# An antibody Fv against an anti-sigma factor antagonist

The surface this antibody covers is a patch of beta strands and adjoining loops on an anti-sigma factor antagonist. It is largely polar, with acidic and basic side chains lying close together.

The target sequence: MSVNTQVSADGQKLTISIKGRFDFAKHQAFRDSFGQVDNQRLNAIVVDLKEVTYLDSSALGMLLLLRDHAGGDDSDVRLVNSSSDVRKILAISNFDKLFDIS

The starting Fv: VH: QVQLVQSGAEVKKPGASVKVSCKASGYTFTGHNINWVRQAPGQGLEWMGWIRPSNGGTDYAQKVQGRVTMTADTSTSTAYMDLRSLRSDDTAVYYCARINVNKRRLSEGVWGQGTTVTVSS VL: DIVMTQTPLSLSVTPGQPASISCKSSQSLNSYDKDVSLYWYLQKPGQPPQLLIYEVSNRYSGVPDRFSGSGSGTDFTLKISRVEAEDVGIYYCMQNEFAPGTFGQGTKVEIK

Backbone model:
């Protein structure tokens, strides 16, 4: 599975794991990964980028959509385990001002 | 301040049911799940399940699946745990709790005071 | 279910001395970040559990800095740098990463 989800034991942390290219081809799977929780609050969302080989501007847009879904400035969306190449794209885009990146 | 206040102690016979209430205050009730955790005398803590008040969703521990119903009344900010077909090994203190704590958002881990349920013949 | 195993199950400590409690999970608890939902509680007699440490290593509000947590994968540790009389009770680790949430058996800490 190229986009996988896991919810914590108490139902309040969502982890989204992405494998391969994070581009528009994954748009529906990415939207589906958090779409069923629209009527509830999550305390945290973790996007695991460990297996992401490439991301583009559509992926950046999808991450911004996720942030808006999670509460915008009040959100806790974490981008973790990015490669050096992916980390550079995130830094150039100033995503460290919008997300917790590690 | 964030509080969870539970109903009082219960004494029941085997085969009966018990319904424990957990009244929440000091926060948006629909914003957090309520977990139920029990502790038999002299024993450790055992997770039983949670209720998501915003939509009524639940997840139950396998050991109590089929005997437990967790509900929430958003109009009174109260969660309920109904345990049926009681056995002597259901004797425990039952806690409701908000367990999830996250350093990046203001959130609090809160436990109710506990409700003693004694099941004896 | 993930089994959480605590050692020791009981600990007698001279006041002012350090204490260390191990918690081992039967499976790795989410190896891709440090924000693993691994919690430490203290339960004093007649009271509900009190949160000490959340997400492996973060002290909860009001918890003294003599308490610290560490670990990853399957191995987690709570340390008390100087045990005080008020620290007496039963300590539990708890994982909240994978359903169902599970607790360790508890470690009773007493003063010698």
């Amino acid at each position: 599975m190229s986009v996988n989800t896991q919810v914590s034991a108490d139902g309040q942390k969502l982890t989204i794991s992405i494998k391969g290219r994070f581009d528009f081809a994954k748009h529906q799977a990415f939207r589906d990964s958090f779409g069923q929780v629209d009527n509830q609050r999550l305390n945290a969302i973790v996007v695991d980028l460990k297996e992401v080989t490439y991301l583009d501007s559509s992926a950046l847009g999808m991450l911004l959509l996720l942030r808006d879904h999670a509460g915008g400035d009040d959100s806790d969306v974490r981008l973790v385990n990015s490669s050096s190449d992916v980390r550079k794209i995130l830094a150039i885009s100033n995503f460290d001002k919008l997300f917790d990146i590690s | 301040q964030v509080q969870l206040v539970q109903s009082g102690a219960e004494v029941k016979k085997p085969g009966a049911s018990v319904k424990v209430s957990c009244k929440a205050s000091g926060y948006t009730f629909t914003g957090h799940n309520i977990n139920w955790v029990r502790q038999a005398p002299g024993q450790g803590l055992e997770w039983m399940g949670w209720i998501r008040p915003s939509n009524g969703g639940t997840d139950y521990a396998q050991k109590v699946q089929g005997r437990v119903t967790m509900t929430a009344d958003t109009s009174t900010s109260t969660a309920y745990m109904d345990l049926r077909s009681l056995r002597s090994d259901d004797t425990a203190v039952y806690y409701c709790a908000r367990i999830n704590v996250n350093k990046r958002r203001l959130s609090e881990g809160v436990w109710g005071q506990g409700t003693t349920v004694t099941v004896s013949s | 279910d993930i089994v959480m195993t605590q050692t020791p199950l009981s600990l007698s400590v001279t006041p002012g001395q350090p204490a260390s409690i191990s918690c081992k999970s039967s499976q790795s608890l989410n190896s891709y970040d440090k924000d693993v939902s691994l919690y430490w509680y203290l339960q004093k007699p007649g009271q509900p559990p009190q949160l000490l440490i959340y997400e492996v290593s973060n002290r909860y509000s009001g918890v003294p800095d003599r308490f610290s947590g560490s670990g990853s994968g399957t191995d987690f540790t709570l340390k008390i740098s100087r045990v005080e009389a008020e620290d007496v009770g039963i300590y539990y680790c708890m994982q909240n990463e994978f359903a169902p949430g599970t607790f360790g058996q508890g470690t009773k800490v007493e003063i010698k």

All structures and outcomes described here are computed predictions, and none has been checked by experiment. Antibody residues are marked HC for the heavy chain or LC for the light chain, and unmarked residues belong to the target. Numbering is sequential along each chain. Each design is made from the incumbent, the best so far, and compared with it.

## The loops carrying Asp10 and Asn43

The first design changes HC serine 54 to leucine and HC asparagine 102 to lysine, and it scores far below the start. HC Ser54 has no stable contact, whereas HC Asn102, in CDR-H3, hydrogen-bonds to Asp76 and the backbone of Asn43. The variant cannot be placed reliably on the target. Lysine may be too long to reproduce those bonds, but the effects of the two mutations cannot be separated.

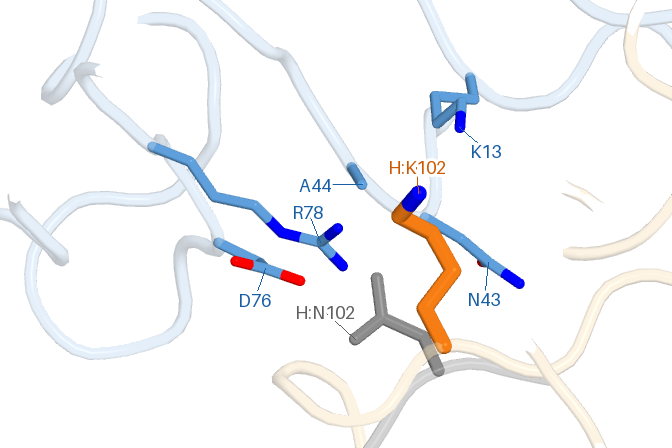
HC asparagine 102 to lysine, overlaid on the earlier pose near Asn43, Asp76 and Arg78, with the old side chain gray, the new one orange and target residues blue. Each close-up shows one of several predicted models, with close polar atoms joined by dashes; the text follows the consensus of the predictions, so the two can differ.

Changing LC asparagine 96 to leucine leaves the modelled interaction about level. The asparagine, in CDR-L3, hydrogen-bonds to Asp10 and pairs its backbone with that of Ala9. Leucine gives up the bonds to Asp10 but keeps the backbone pairing and rests against both residues, so packing may make up for the lost polar contacts. The start remains the incumbent.

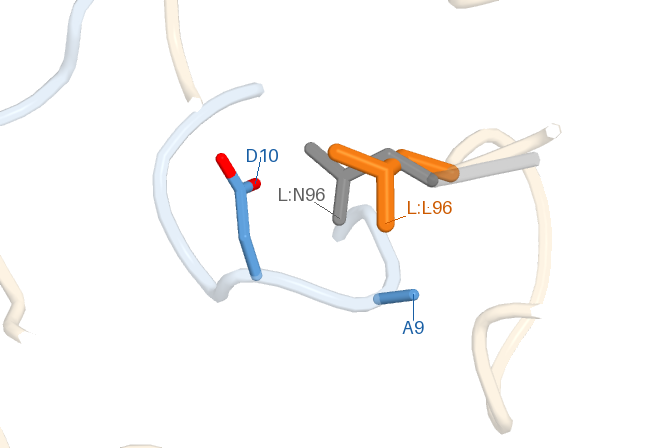
LC asparagine 96 to leucine, beside Ala9 and Asp10.

With HC asparagine 35 to arginine, the modelled interaction gets weaker. This CDR-H1 asparagine only grazes Asp10, and the variant has no dependable pose. An arginine near an aspartate looks attractive, but there may be too little room for it here.

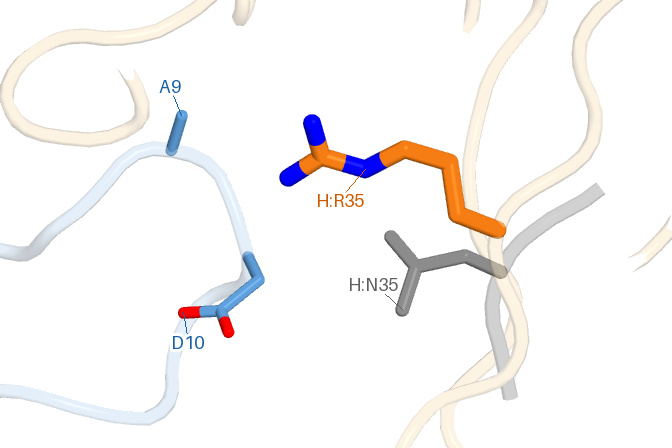
HC asparagine 35 to arginine, near Ala9 and Asp10.

## CDR-L1 over the charged strands

Mutating LC aspartate 35 to arginine makes the modelled interaction much stronger. The aspartate forms a salt bridge with Arg78 and a backbone hydrogen bond to Lys13. The arginine instead lies against Arg78, despite their like charges, and pairs with Asp100. LC Glu55 loses its bridge to Arg78, while LC Asp33 gains one to Lys13 and HC Ser107 gains a hydrogen bond to Asn43. Reaching Asp100, together with these adjustments, probably outweighs the repulsion. This design becomes the incumbent.

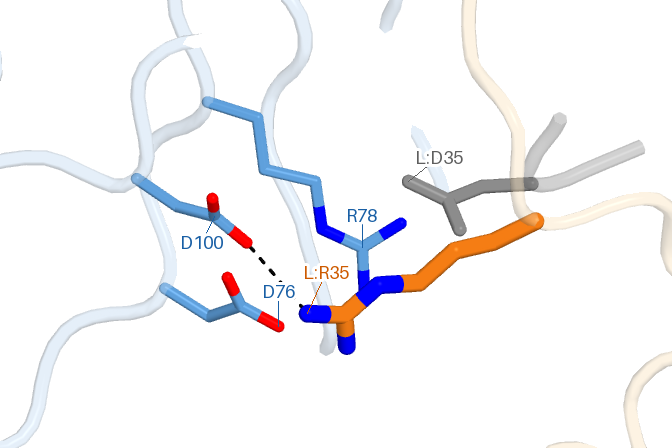
LC aspartate 35 to arginine, with Asp76, Arg78 and Asp100.

In the same loop, LC aspartate 33 to proline scores below the incumbent. The aspartate bridges Lys13 and Arg78 and sits against Val46, whereas proline holds no lasting contact. Its neighbor LC Tyr32 also shifts from Thr15, Asp48 and Asn81 toward Val46 and Val80. Removing an acid from between basic side chains is the likely cost.

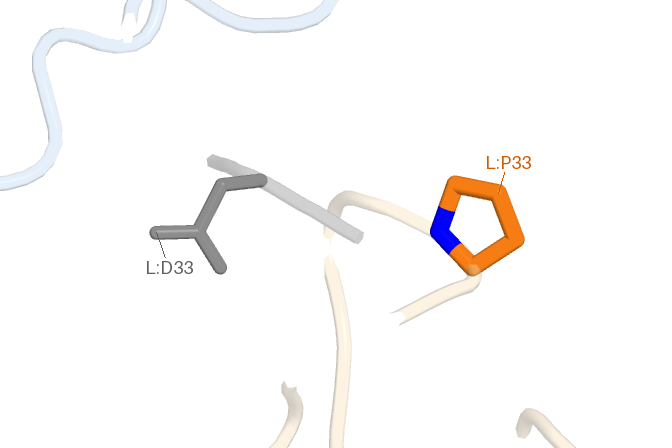
LC aspartate 33 to proline, with the earlier binder overlaid on the new pose and no target residue near enough to draw.

## Around Arg41 and Asn43

The next design combines HC threonine 30 to valine with LC serine 37 to glutamine, and it scores above the incumbent. HC Thr30 makes a backbone hydrogen bond to Arg41, which the valine only brushes in this model. LC Ser37 is in slight contact with Lys13, and the glutamine skims both Lys13 and Ser8. These contacts do not explain the gain, and neither mutation can take the credit alone. Both are carried forward.

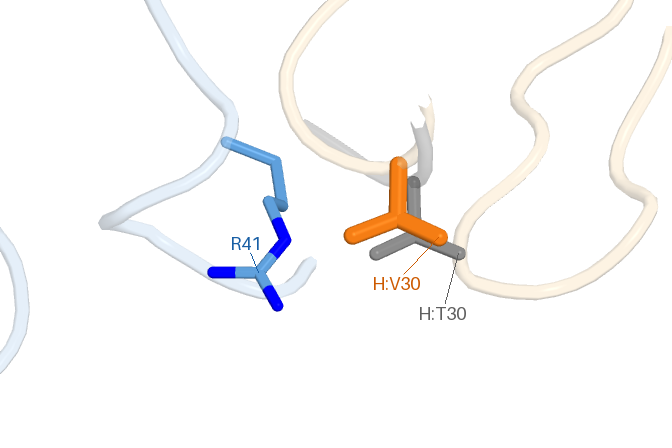
HC threonine 30 to valine, next to Arg41.

HC glycine 31 to serine makes no appreciable difference. Either residue sits at the margin of the interface, in glancing contact with Gln12 and Arg41, so the added hydroxyl appears to find no partner. Glycine stays.

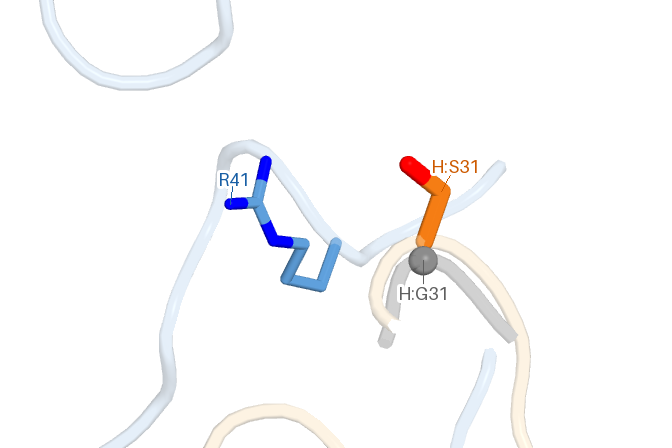
HC glycine 31 to serine, near Arg41.

The modelled interaction weakens on changing HC arginine 52 to tyrosine in CDR-H2. Arginine hydrogen-bonds to the Gly11 backbone and touches Val37, while tyrosine leans on Arg41. HC Asn33 also loses its hydrogen bonds to Gln12, and HC Trp50 its packing against Gly11. The long donor side chain seems to help seat this target loop in a way the ring does not.

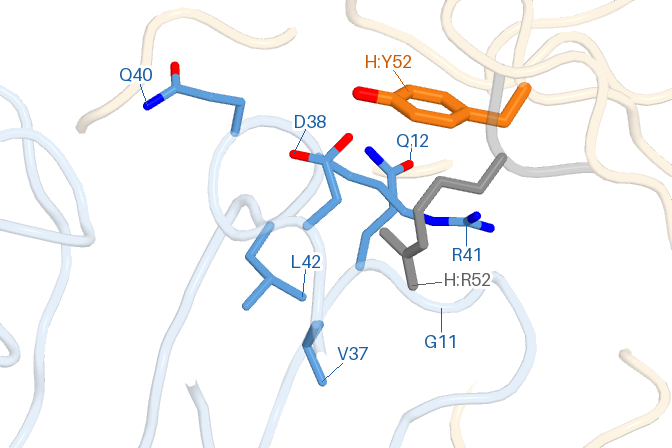
HC arginine 52 to tyrosine, among Gly11, Gln12, Val37 and Arg41.

HC asparagine 102 to phenylalanine scores far below the incumbent. The asparagine nestles against Asn43 and bonds to its backbone and to Asp76. With phenylalanine, no reliable pose emerges. Because this mutation comes alone, it shows that the position is sensitive, presumably because a bulky ring cannot supply those hydrogen bonds.

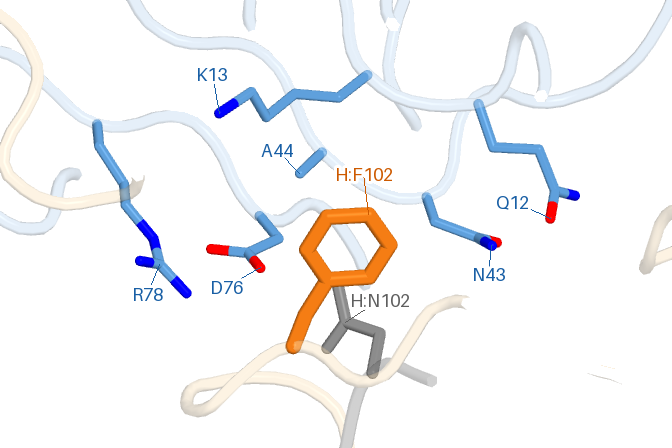
HC asparagine 102 to phenylalanine, near Asn43, Ala44, Asp76 and Arg78.

## From Thr15 to the Asp10 loop

With LC tyrosine 32 to proline, the modelled interaction gets stronger. Proline preserves the tyrosine's packing against Thr15 and Asp48 and its backbone hydrogen bond to Asn81, so the aromatic ring looks dispensable. Lys13 gains hydrogen bonds with LC Ser31 and the LC Arg35 backbone, although it loses its salt bridge to LC Glu97. Proline may hold CDR-L1 in a shape that suits the strands. This is the new incumbent.

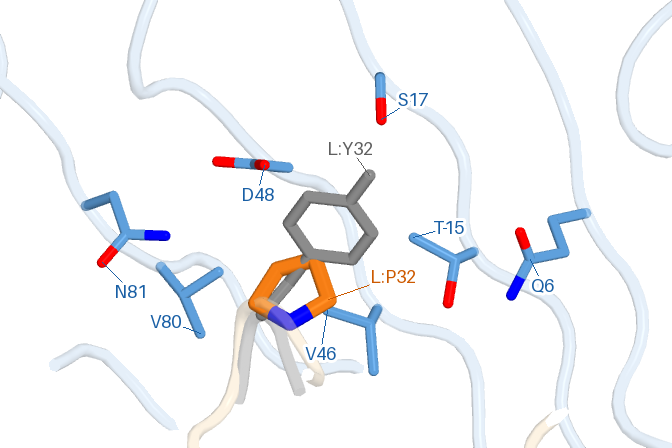
LC tyrosine 32 to proline, with Thr15, Asp48 and Asn81.

Pairing HC glycine 31 to tryptophan with HC asparagine 100 to arginine gives a design that scores below the incumbent. Tryptophan lies against Gln40 and Arg41, where glycine made little contact. Arginine trades the asparagine's hydrogen bond to Asn43 and backbone bond to Asp10 for a bond to Ser8 and a salt bridge with Asp10, and it brings positive charge close to Lys13. That trade may be unfavorable, though the tryptophan could also be responsible.

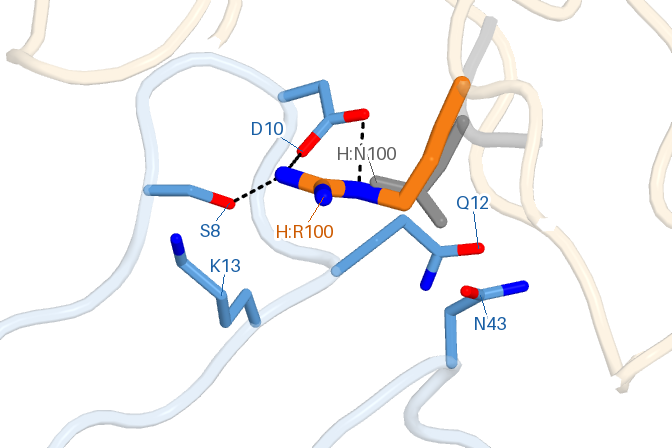
HC asparagine 100 to arginine, among Ser8, Asp10, Gln12, Lys13 and Asn43.

Changing LC asparagine 96 to tyrosine and LC glutamate 97 to methionine makes the modelled interaction far weaker. LC Asn96 engages Ala9 and Asp10, and LC Glu97 skims the stretch from Gln6 to Ala9, but neither replacement keeps a stable contact. Heavy-chain contacts with Asp10, Gly11 and Gln12 are lost too. The bulky tyrosine may dislodge this loop, although it is not tested alone.

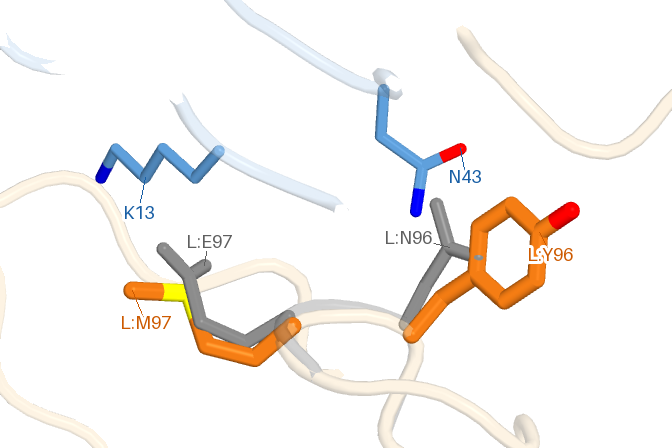
LC asparagine 96 to tyrosine and LC glutamate 97 to methionine, with the earlier binder overlaid on the new pose and Lys13 and Asn43 drawn.

## The neighbors of Arg78

A design carrying HC asparagine 102 to aspartate and LC asparagine 96 to alanine scores below the incumbent. The aspartate gains a salt bridge with Arg78, but it loses the hydrogen bonds to Asn43 and Asp76 and puts negative charge beside the latter. Alanine keeps the backbone pairing with Ala9 and lets go of Asp10. Either change could account for the decline.

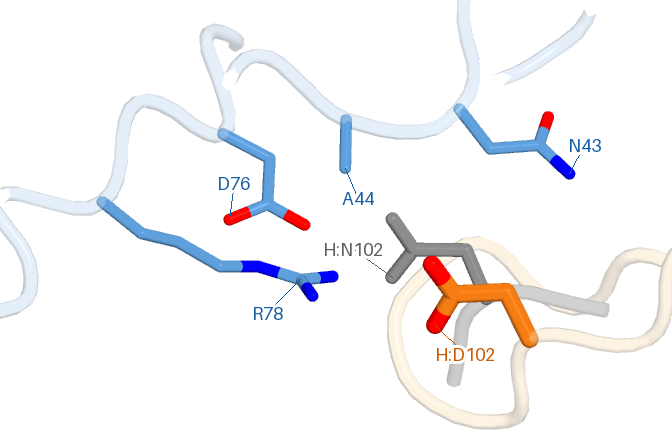
HC asparagine 102 to aspartate, with Asn43, Ala44, Asp76 and Arg78.

The modelled interaction gets much weaker with LC aspartate 33 to glycine. The salt bridges to Lys13 and Arg78 disappear, leaving only faint contact with Val46 and Val80. Since both flexible glycine and rigid proline fare poorly here, the missing carboxylate is the simplest shared explanation.

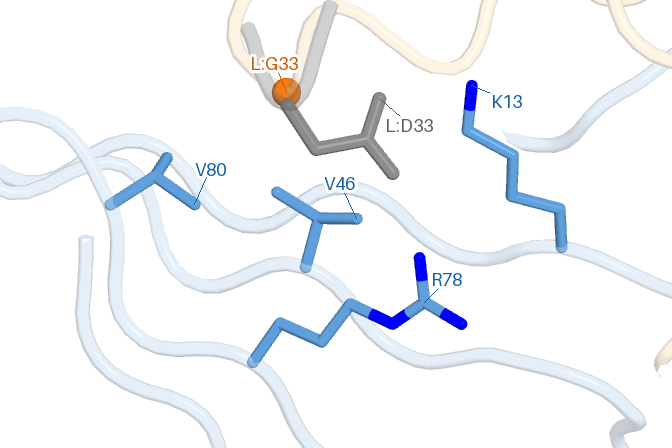
LC aspartate 33 to glycine, among Lys13, Val46, Arg78 and Val80.

## The stretch from Gln6 to Asp10

HC isoleucine 99 to tryptophan scores about even with the incumbent. Isoleucine scarcely reaches Asp10, whereas tryptophan rests against it and donates a hydrogen bond. The adjacent HC Asn100 loses its backbone bond to the same residue, so gain and loss may cancel. The mutation is not kept.

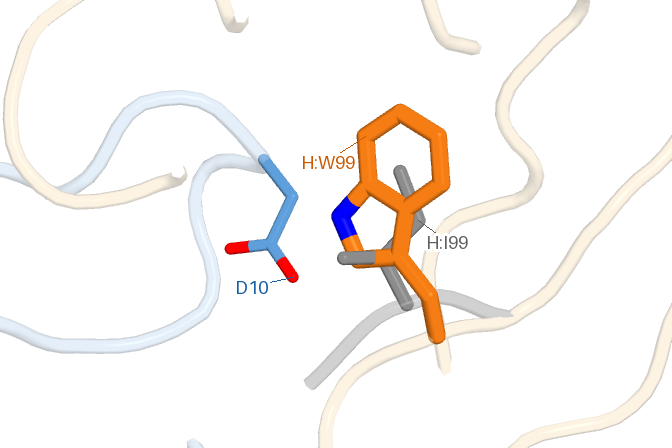
HC isoleucine 99 to tryptophan, beside Asp10.

After LC glutamate 97 to threonine, the modelled interaction is essentially unchanged. In the incumbent, the glutamate only brushes Gln6 through Ala9, so there is probably little to lose. Threonine adds a backbone hydrogen bond to Gln6, while LC Ser31 loses its bond to Lys13. The incumbent stands.

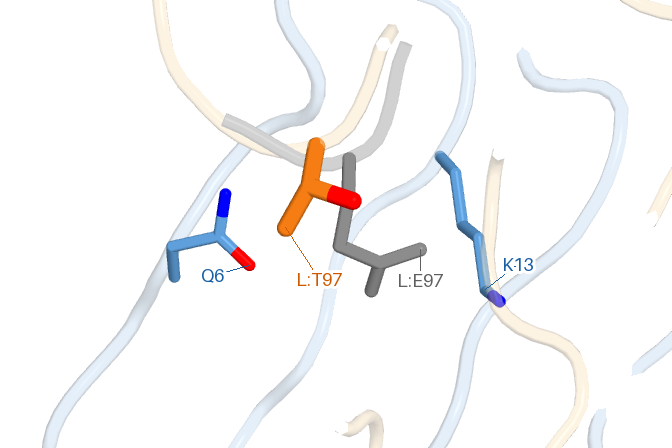
LC glutamate 97 to threonine, near Gln6 and Lys13.

## The interface as a whole

The best design overall scores far above the start. It carries LC aspartate 35 to arginine, HC threonine 30 to valine, LC serine 37 to glutamine and LC tyrosine 32 to proline.

Its sequence: VH: QVQLVQSGAEVKKPGASVKVSCKASGYTFVGHNINWVRQAPGQGLEWMGWIRPSNGGTDYAQKVQGRVTMTADTSTSTAYMDLRSLRSDDTAVYYCARINVNKRRLSEGVWGQGTTVTVSS VL: DIVMTQTPLSLSVTPGQPASISCKSSQSLNSPDKRVQLYWYLQKPGQPPQLLIYEVSNRYSGVPDRFSGSGSGTDFTLKISRVEAEDVGIYYCMQNEFAPGTFGQGTKVEIK

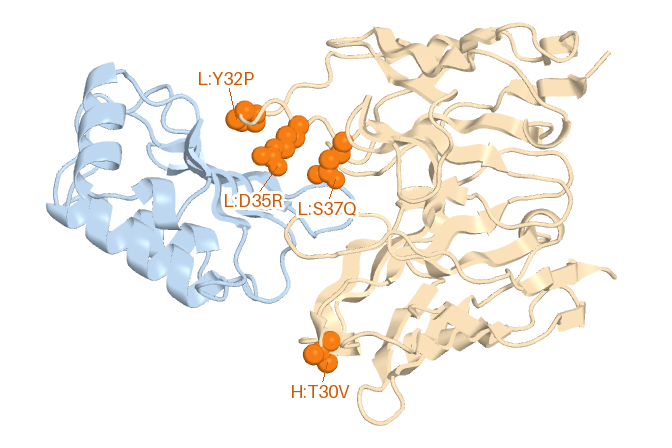
The whole final complex, with the target pale blue, the binder pale orange and side chains that differ from the start as orange spheres.

Over the strands, the predictions favor carefully placed charges in CDR-L1: an acid at LC 33 between Lys13 and Arg78, and an arginine at LC 35 that reaches Asp100. Beside them, a compact proline at LC 32 is preferred to tyrosine.

Over the loops, they favor side chains that hydrogen-bond to the target's backbone, notably HC Asn102 at Asn43 and HC Arg52 at Gly11. HC Asn33, HC Trp50, HC Asn100 and LC Asn96 surround the Asp10 loop, with leucine tolerated at LC 96. The single mutations tried at HC 31, HC 99 and LC 97 change little.

The predictions argue against removing the acid at LC 33, placing arginine at HC 35, or introducing tyrosine at HC 52 or phenylalanine at HC 102. Charge at HC 100 or HC 102 and a large ring at LC 96 also look best avoided, though that evidence comes only from paired mutations.